# Nanobody replacements against ribonuclease VapC

An exposed proline, next to an aspartate and among several leucines, marked the site on ribonuclease VapC where this 114-residue nanobody was modelled. The structures and binding effects described here were all computed, and none was measured.

Target sequence: MTAEHDGILDTSVVIALEHQDPSTLPLFPAITAVTLAELSAGPLAATDETTRANRQVRLQAVEASFDPIPLDADAARAFGRVAASLRATGRKRSARAYDALIAATAISRGLPVYTLNPDDFAGIDGLDVRTPRRPRREPED

Starting nanobody, numbered sequentially: QVQLVESGGGLVQVGGSLRLSCVVSGSDFDKSVVGWYRQAPGKRREMVADIDSSGNTRYAGSVKGRFTISRDNAKKTSYLQMNNVKPEDTGVYYCRLLELIIYWGQGTQVTVSS

Computed backbone of the complex, before any changes:
Amino acid sequence: MTAEHDGILDTSVVIALEHQDPSTLPLFPAITAVTLAELSAGPLAATDETTRANRQVRLQAVEASFDPIPLDADAARAFGRVAASLRATGRKRSARAYDALIAATAISRGLPVYTLNPDDFAGIDGLDVRTPRRPRREPED
Amino acid sequence: QVQLVESGGGLVQVGGSLRLSCVVSGSDFDKSVVGWYRQAPGKRREMVADIDSSGNTRYAGSVKGRFTISRDNAKKTSYLQMNNVKPEDTGVYYCRLLELIIYWGQGTQVTVSS
Repeated sequence: MTAEHDGILDTSVVIALEHQDPSTLPLFPAITAVTLAELSAGPLAATDETTRANRQVRLQAVEASFDPIPLDADAARAFGRVAASLRATGRKRSARAYDALIAATAISRGLPVYTLNPDDFAGIDGLDVRTPRRPRREPED
Repeated sequence: QVQLVESGGGLVQVGGSLRLSCVVSGSDFDKSVVGWYRQAPGKRREMVADIDSSGNTRYAGSVKGRFTISRDNAKKTSYLQMNNVKPEDTGVYYCRLLELIIYWGQGTQVTVSS
């Protein structure tokens, strides 16, 4: 069965997911293996027990609920164009490697990227970038 | 492991009423946002209503005034009261929980007949 995903969450969205307006999130989110790697490093990098525990709980929820999209050959082929786009914008390649890999995966699958930091993806040709918003539950329906 | 189980669907006549339930286990339900979504054959899944942890509600324009969402945190349950149903309300109704991640239930069929 083809899994029906309608958006890739970058790491920024995943770590703040509960704070976003549900209507601005994809119905069927996916993550990449890059995001899982970033999340996996989180508990080990924590400097206090409360932070470590919170990061561990999130990691466990993510691992139980997502089958991460791998960095496969199609994503690897898309990466060349993504890297060229980022170079043209004057941004450091090493500082943006994770974003570039997430973008390449998204492009290879024809999916948008959801991020709280859209400037990190600016200028990448062929990428659909979306930004979730915080809830607006004012009395004006 | 978080599980969402919808119930209460079935056949209902135009103008009638139906109450859907979503029982949630394995989560911190009190801090979640609970939503009801529906999907008619051949159409995209769409939001019907949601309710946040403070009890604030939001409704799609097509159901406002006819449907009421509520939650009972003691029972870890959300309800969707559907009144004055119309043929366009036919579809599979899904419960959605936004906590640390997004969880979906398996859905319950509502069929509005004339």

That proline, target P22, lay against binder V33 and L98. The nanobody's CDR3 covered much of the site, while framework residues Y37, R45 and W104 rested on target L27 and F28. Each variant was built on the best design so far, called the baseline, and compared with it.

## R58→P + L98→I

Binder R58, in CDR2, formed a salt bridge with target D21, and L98, in CDR3, packed against target L17, E18, P22 and L25. With both replaced, predicted affinity decreased. P58 made no lasting contact, and I98 no longer reached L25. Either loss could have contributed, and a few new contacts nearby evidently did not compensate.

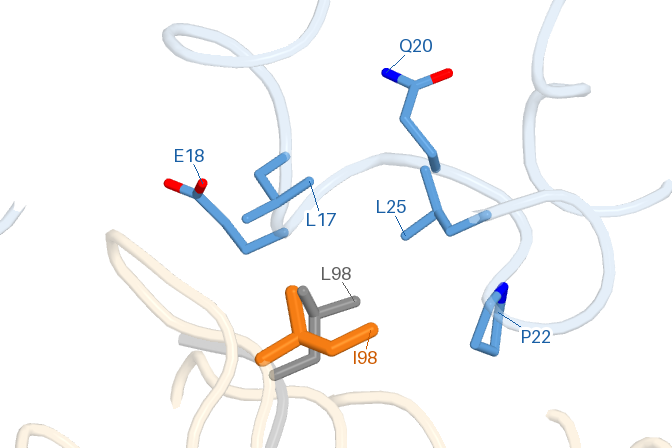
Binder L98→I beside target L17, E18, P22 and L25, with the old side chain gray, the new one orange and target residues blue. These views use one predicted model apiece and draw its polar contacts as dashes; the text counts only contacts that most of the models share.

## R96→F + Y103→M

In CDR3, R96 hydrogen-bonded to the backbone of target P22 and P26, while Y103 only grazed target A61 and S65. This variant was expected to be a much weaker binder, and no reliable pose emerged. Phenylalanine cannot donate arginine's side-chain hydrogen bonds, a plausible cause, although Y103→M may have shared the blame.

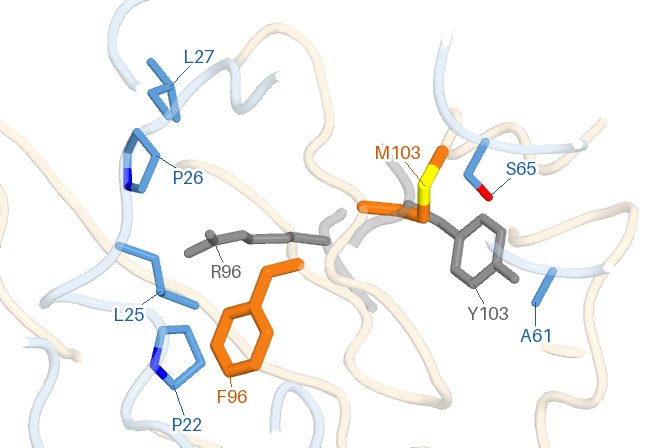
Binder R96→F + Y103→M with target P22, P26, A61 and S65.

## L100→F

L100, in CDR3, lay against V57, R58 and A61 of a target helix. Predicted affinity decreased sharply with phenylalanine there. The complex could not be modelled with confidence, perhaps because the rigid ring was too bulky for that surface.

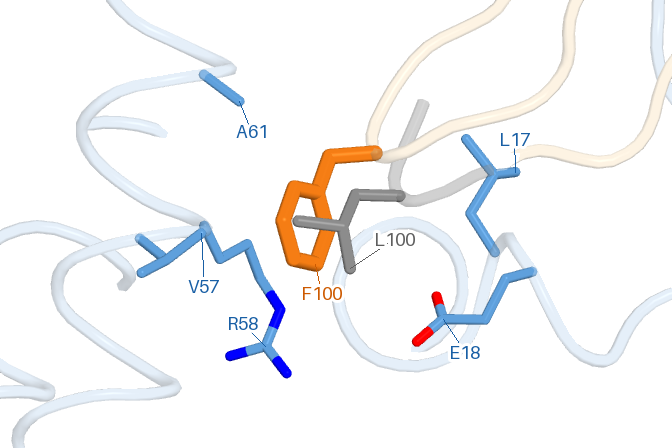
Binder L100→F beside target V57, R58 and A61.

## R96→W + Y103→I

These replacements again removed R96's bonds to the target backbone and Y103's light touch on target A61 and S65. A far weaker binder was predicted, with no dependable pose. Tryptophan has one donor but lacks arginine's charge and flexibility, so it may have been unable to reach the same carbonyls. The effect of Y103→I could not be separated out.

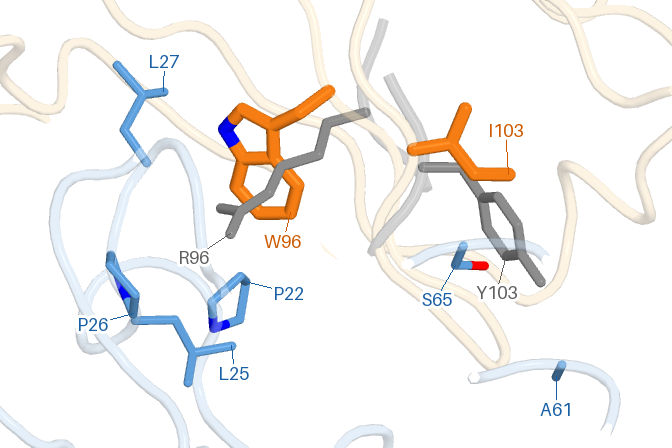
Binder R96→W + Y103→I with target P22, P26, A61 and S65.

## R58→N

Here binder R58, the partner of target D21, was replaced alone. The variant was expected to be a weaker binder. N58 held no stable contact, and binder D50 now sat close to D21. Arginine had probably both paired with the target's negative charge and offset the repulsion between the two aspartates.

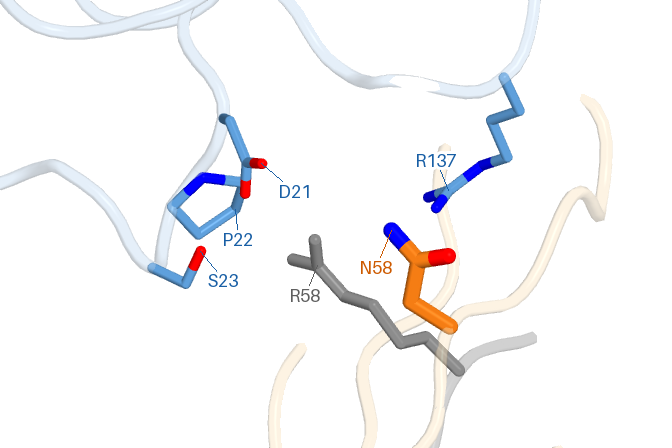
Binder R58→N near target D21, P22 and S23.

## L100→M

Methionine took the place of the leucine that touched target V57, R58 and A61. Predicted affinity was about unchanged, and the baseline stayed. M100 kept V57 and R58 but not A61, suggesting that a flexible hydrophobic chain of similar size could do much the same job.

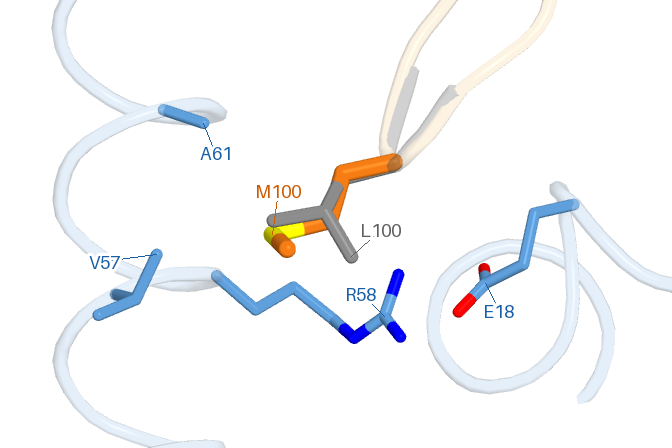
Binder L100→M beside target V57, R58 and A61.

## I102→M

I102, in CDR3, packed against L25 and P29 in a target loop. Predicted affinity increased with methionine, and this variant became the baseline. M102 touched the same two residues, so the contacts did not explain the gain. An unbranched chain may simply have settled more easily against the loop.

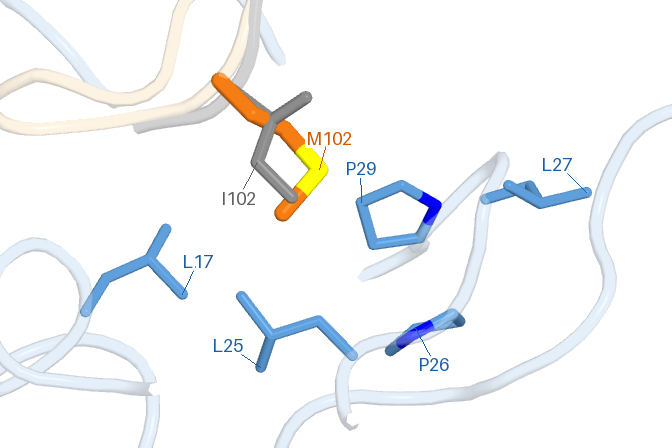
Binder I102→M beside target L25 and P29.

## L100→F with M102 in place

In the new baseline, L100 rested on target V57 and R58. Replacing it with phenylalanine gave what was expected to be a much weaker binder. This time a pose was obtained, in which F100 also reached A61 and made a backbone hydrogen bond to target R58. Those added contacts did not account for the result, though a strained fit of the ring remained possible.

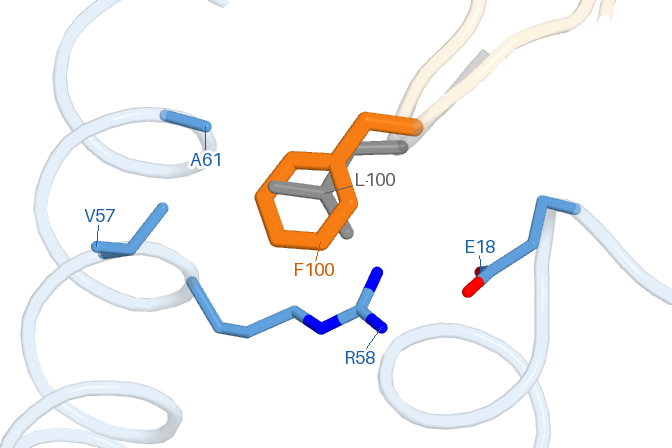
Binder L100→F with target E18, V57, R58 and A61.

## L98→I + Y103→F

Binder L98 now packed on target L17 and P22, and Y103 just brushed target S65. Together the replacements brought a large decrease in predicted affinity. Both new side chains kept those contacts, but binder V33 lost target P22, and binder I101 lost target L17 while gaining V62. Altered packing, the missing tyrosine hydroxyl or both might have been responsible.

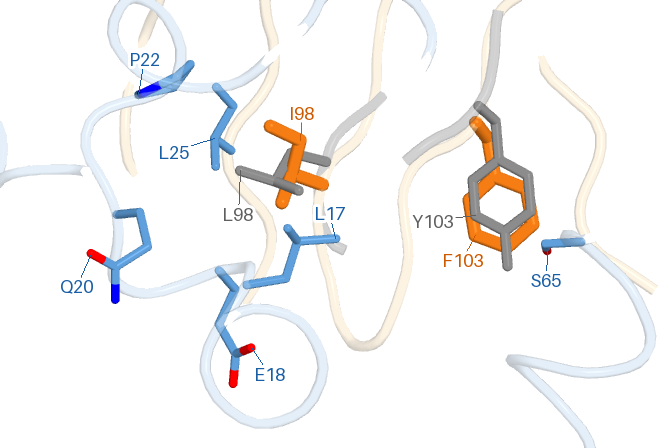
Binder L98→I + Y103→F with target L17, P22 and S65.

## D28→Y

D28, in CDR1, had no persistent contact with the target. With tyrosine there, the nanobody was expected to be a far weaker binder. Y28 made no lasting contact either, but the pose shifted and binder R96 lost its bond to target P26. The effect was presumably indirect, perhaps through the shape of CDR1.

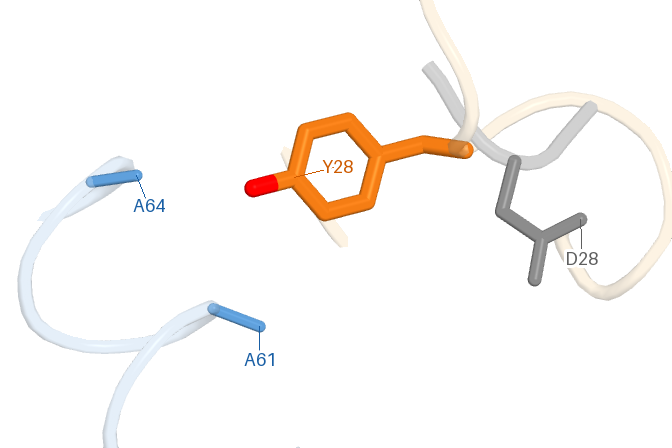
Binder D28→Y near target A61 and A64, with the old binder laid onto the new pose.

## R58→L

In this baseline, binder R58 paired with target D21 and also hydrogen-bonded to target S23. Predicted affinity decreased steeply with leucine, and the binding pose was uncertain. Leucine could supply neither interaction. As with proline and asparagine, the missing positive charge was the likely problem.

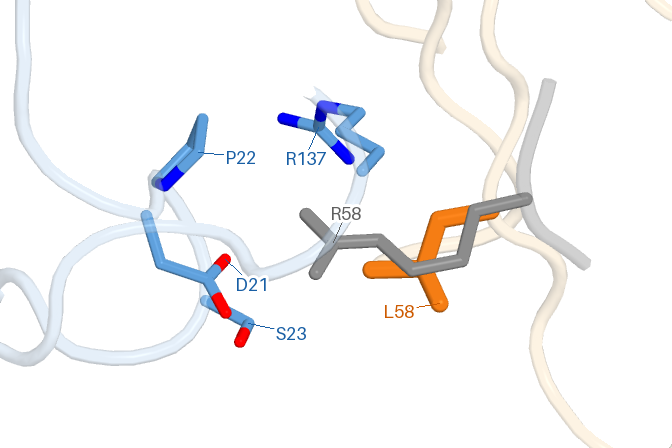
Binder R58→L near target D21, P22 and S23.

## L98→I

L98, packed on target L17 and P22, was now replaced by itself. The result was expected to be a weaker binder. I98 kept both contacts, but binder R96 lost its bond to target P26, and binder I101 again traded target L17 for V62. Branching next to the backbone may have nudged CDR3 out of position. The decrease was smaller than with L98→I + Y103→F, suggesting that Y103→F had carried its own cost.

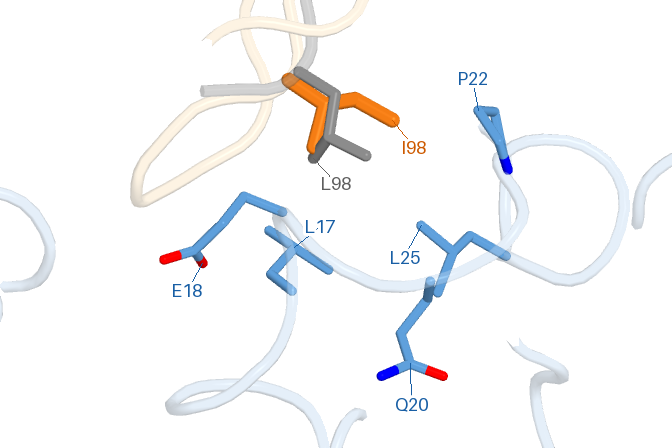
Binder L98→I beside target L17 and P22.

## L100→G

Glycine removed the side chain that lay on target V57 and R58. Predicted affinity decreased greatly, and no trustworthy pose was found. Lost packing and a looser loop were both plausible causes. Taken with the methionine and phenylalanine variants, this pointed to a need for a medium-sized hydrophobic residue.

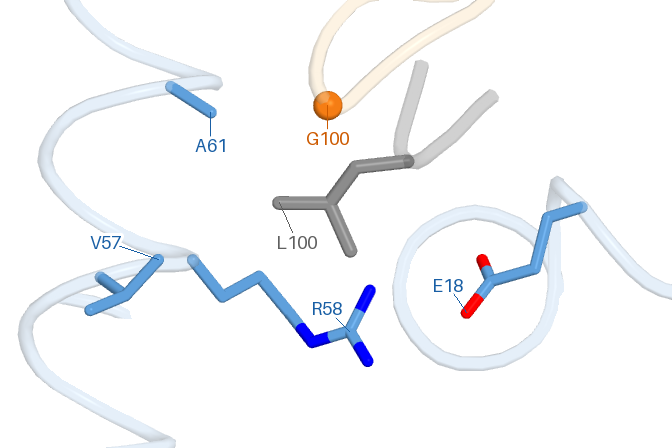
Binder L100→G beside target V57, R58 and A61.

## E99→F + I101→G

In CDR3, E99 made only glancing contact with target E18, whereas I101 packed on target L17, A61, S65 and F66. The double variant was expected to be a stronger binder and became the baseline.

F99 packed against E18, and their backbones formed a hydrogen bond. G101 hardly touched the target, but binder M102 gained a backbone hydrogen bond to S65, and binder Y103 bonded to the backbone of A61 and packed on A64. Binder R96 lost its bond to target P26. Removing a negative charge near E18 may have helped, and glycine may have let the loop lie closer to the helix. Neither replacement was tested alone.

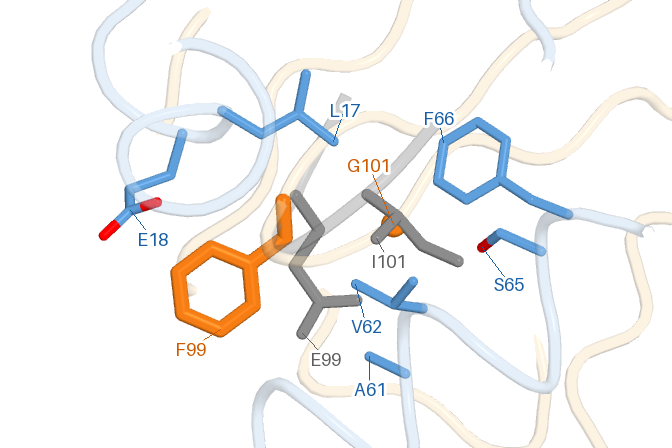
Binder E99→F + I101→G with target L17, E18, A61, S65 and F66.

## Y59→H

Y59, in CDR2, had no regular contact with the target. Histidine left predicted affinity essentially the same, and the baseline was kept. H59 also stayed out of the interface, which probably explained the lack of effect.

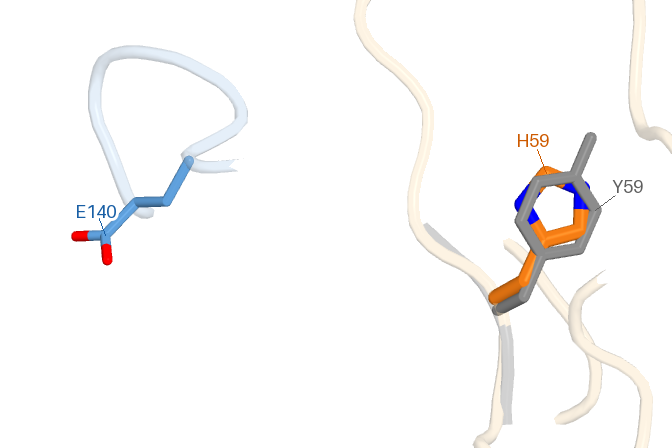
Binder Y59→H with target E140.

## M102→Y + Y103→Q

M102 packed on target P29 and made a backbone hydrogen bond to S65. Y103 packed on target A64 and S65 and hydrogen-bonded to S65 and the backbone of A61. Replacing both gave a much weaker expected binder, with no credible pose. Tyrosine may have crowded the space by P29, or glutamine may have failed to replace the ring against the helix.

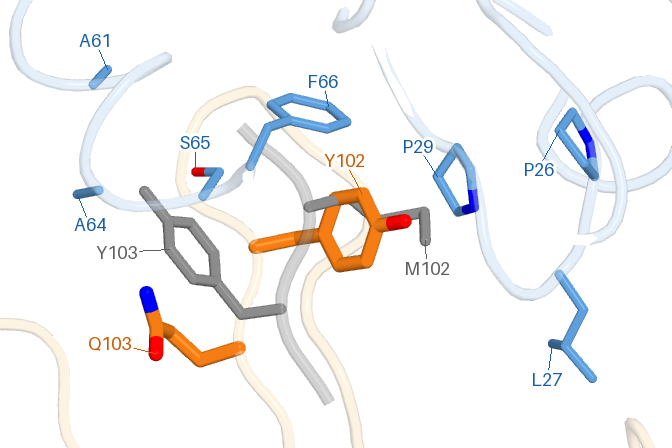
Binder M102→Y + Y103→Q with target P29, A61, A64 and S65.

## What the predictions favored at this site

The best design carried E99→F + I101→G + I102→M. It was expected to be a much stronger binder than the starting nanobody, and its interface was modelled with confidence.

Final sequence: QVQLVESGGGLVQVGGSLRLSCVVSGSDFDKSVVGWYRQAPGKRREMVADIDSSGNTRYAGSVKGRFTISRDNAKKTSYLQMNNVKPEDTGVYYCRLLFLGMYWGQGTQVTVSS

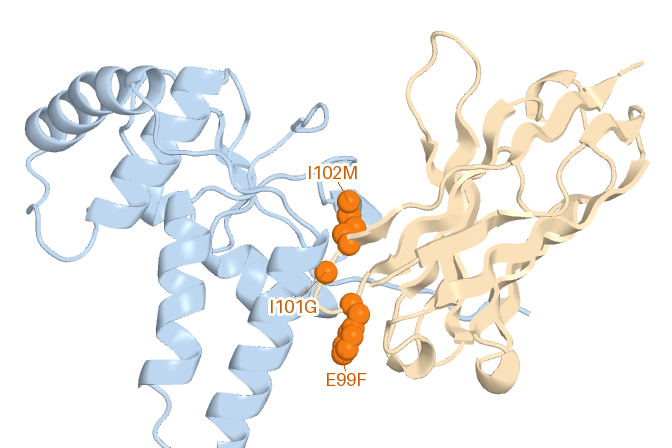
The whole final complex, with the target pale blue, the binder pale orange and side chains that differ from the start as orange spheres.

The predictions favored arginine at binder position 58 to pair with target D21. They also favored keeping binder R96, bonded to the backbone of target P22, although it was only ever replaced together with Y103. Binder V33 on P22, and Y37, R45 and W104 on target L27 and F28, persisted in the final interface but were never varied.

In CDR3, shape appeared to matter as much as hydrophobicity. The preferred residues were leucine at 98 against target L17 and P22, leucine or methionine at 100 against target V57 and R58, and methionine at 102 against target P29. F99 and G101 were favored as a pair, with Y103 lying along the target helix from A61 to S65.

The predictions argued against uncharged residues at binder position 58, isoleucine at 98, phenylalanine or glycine at 100, and tyrosine at 28. Aromatic residues at 96 and the loss of Y103 were also best avoided, though the evidence for both came only from paired replacements.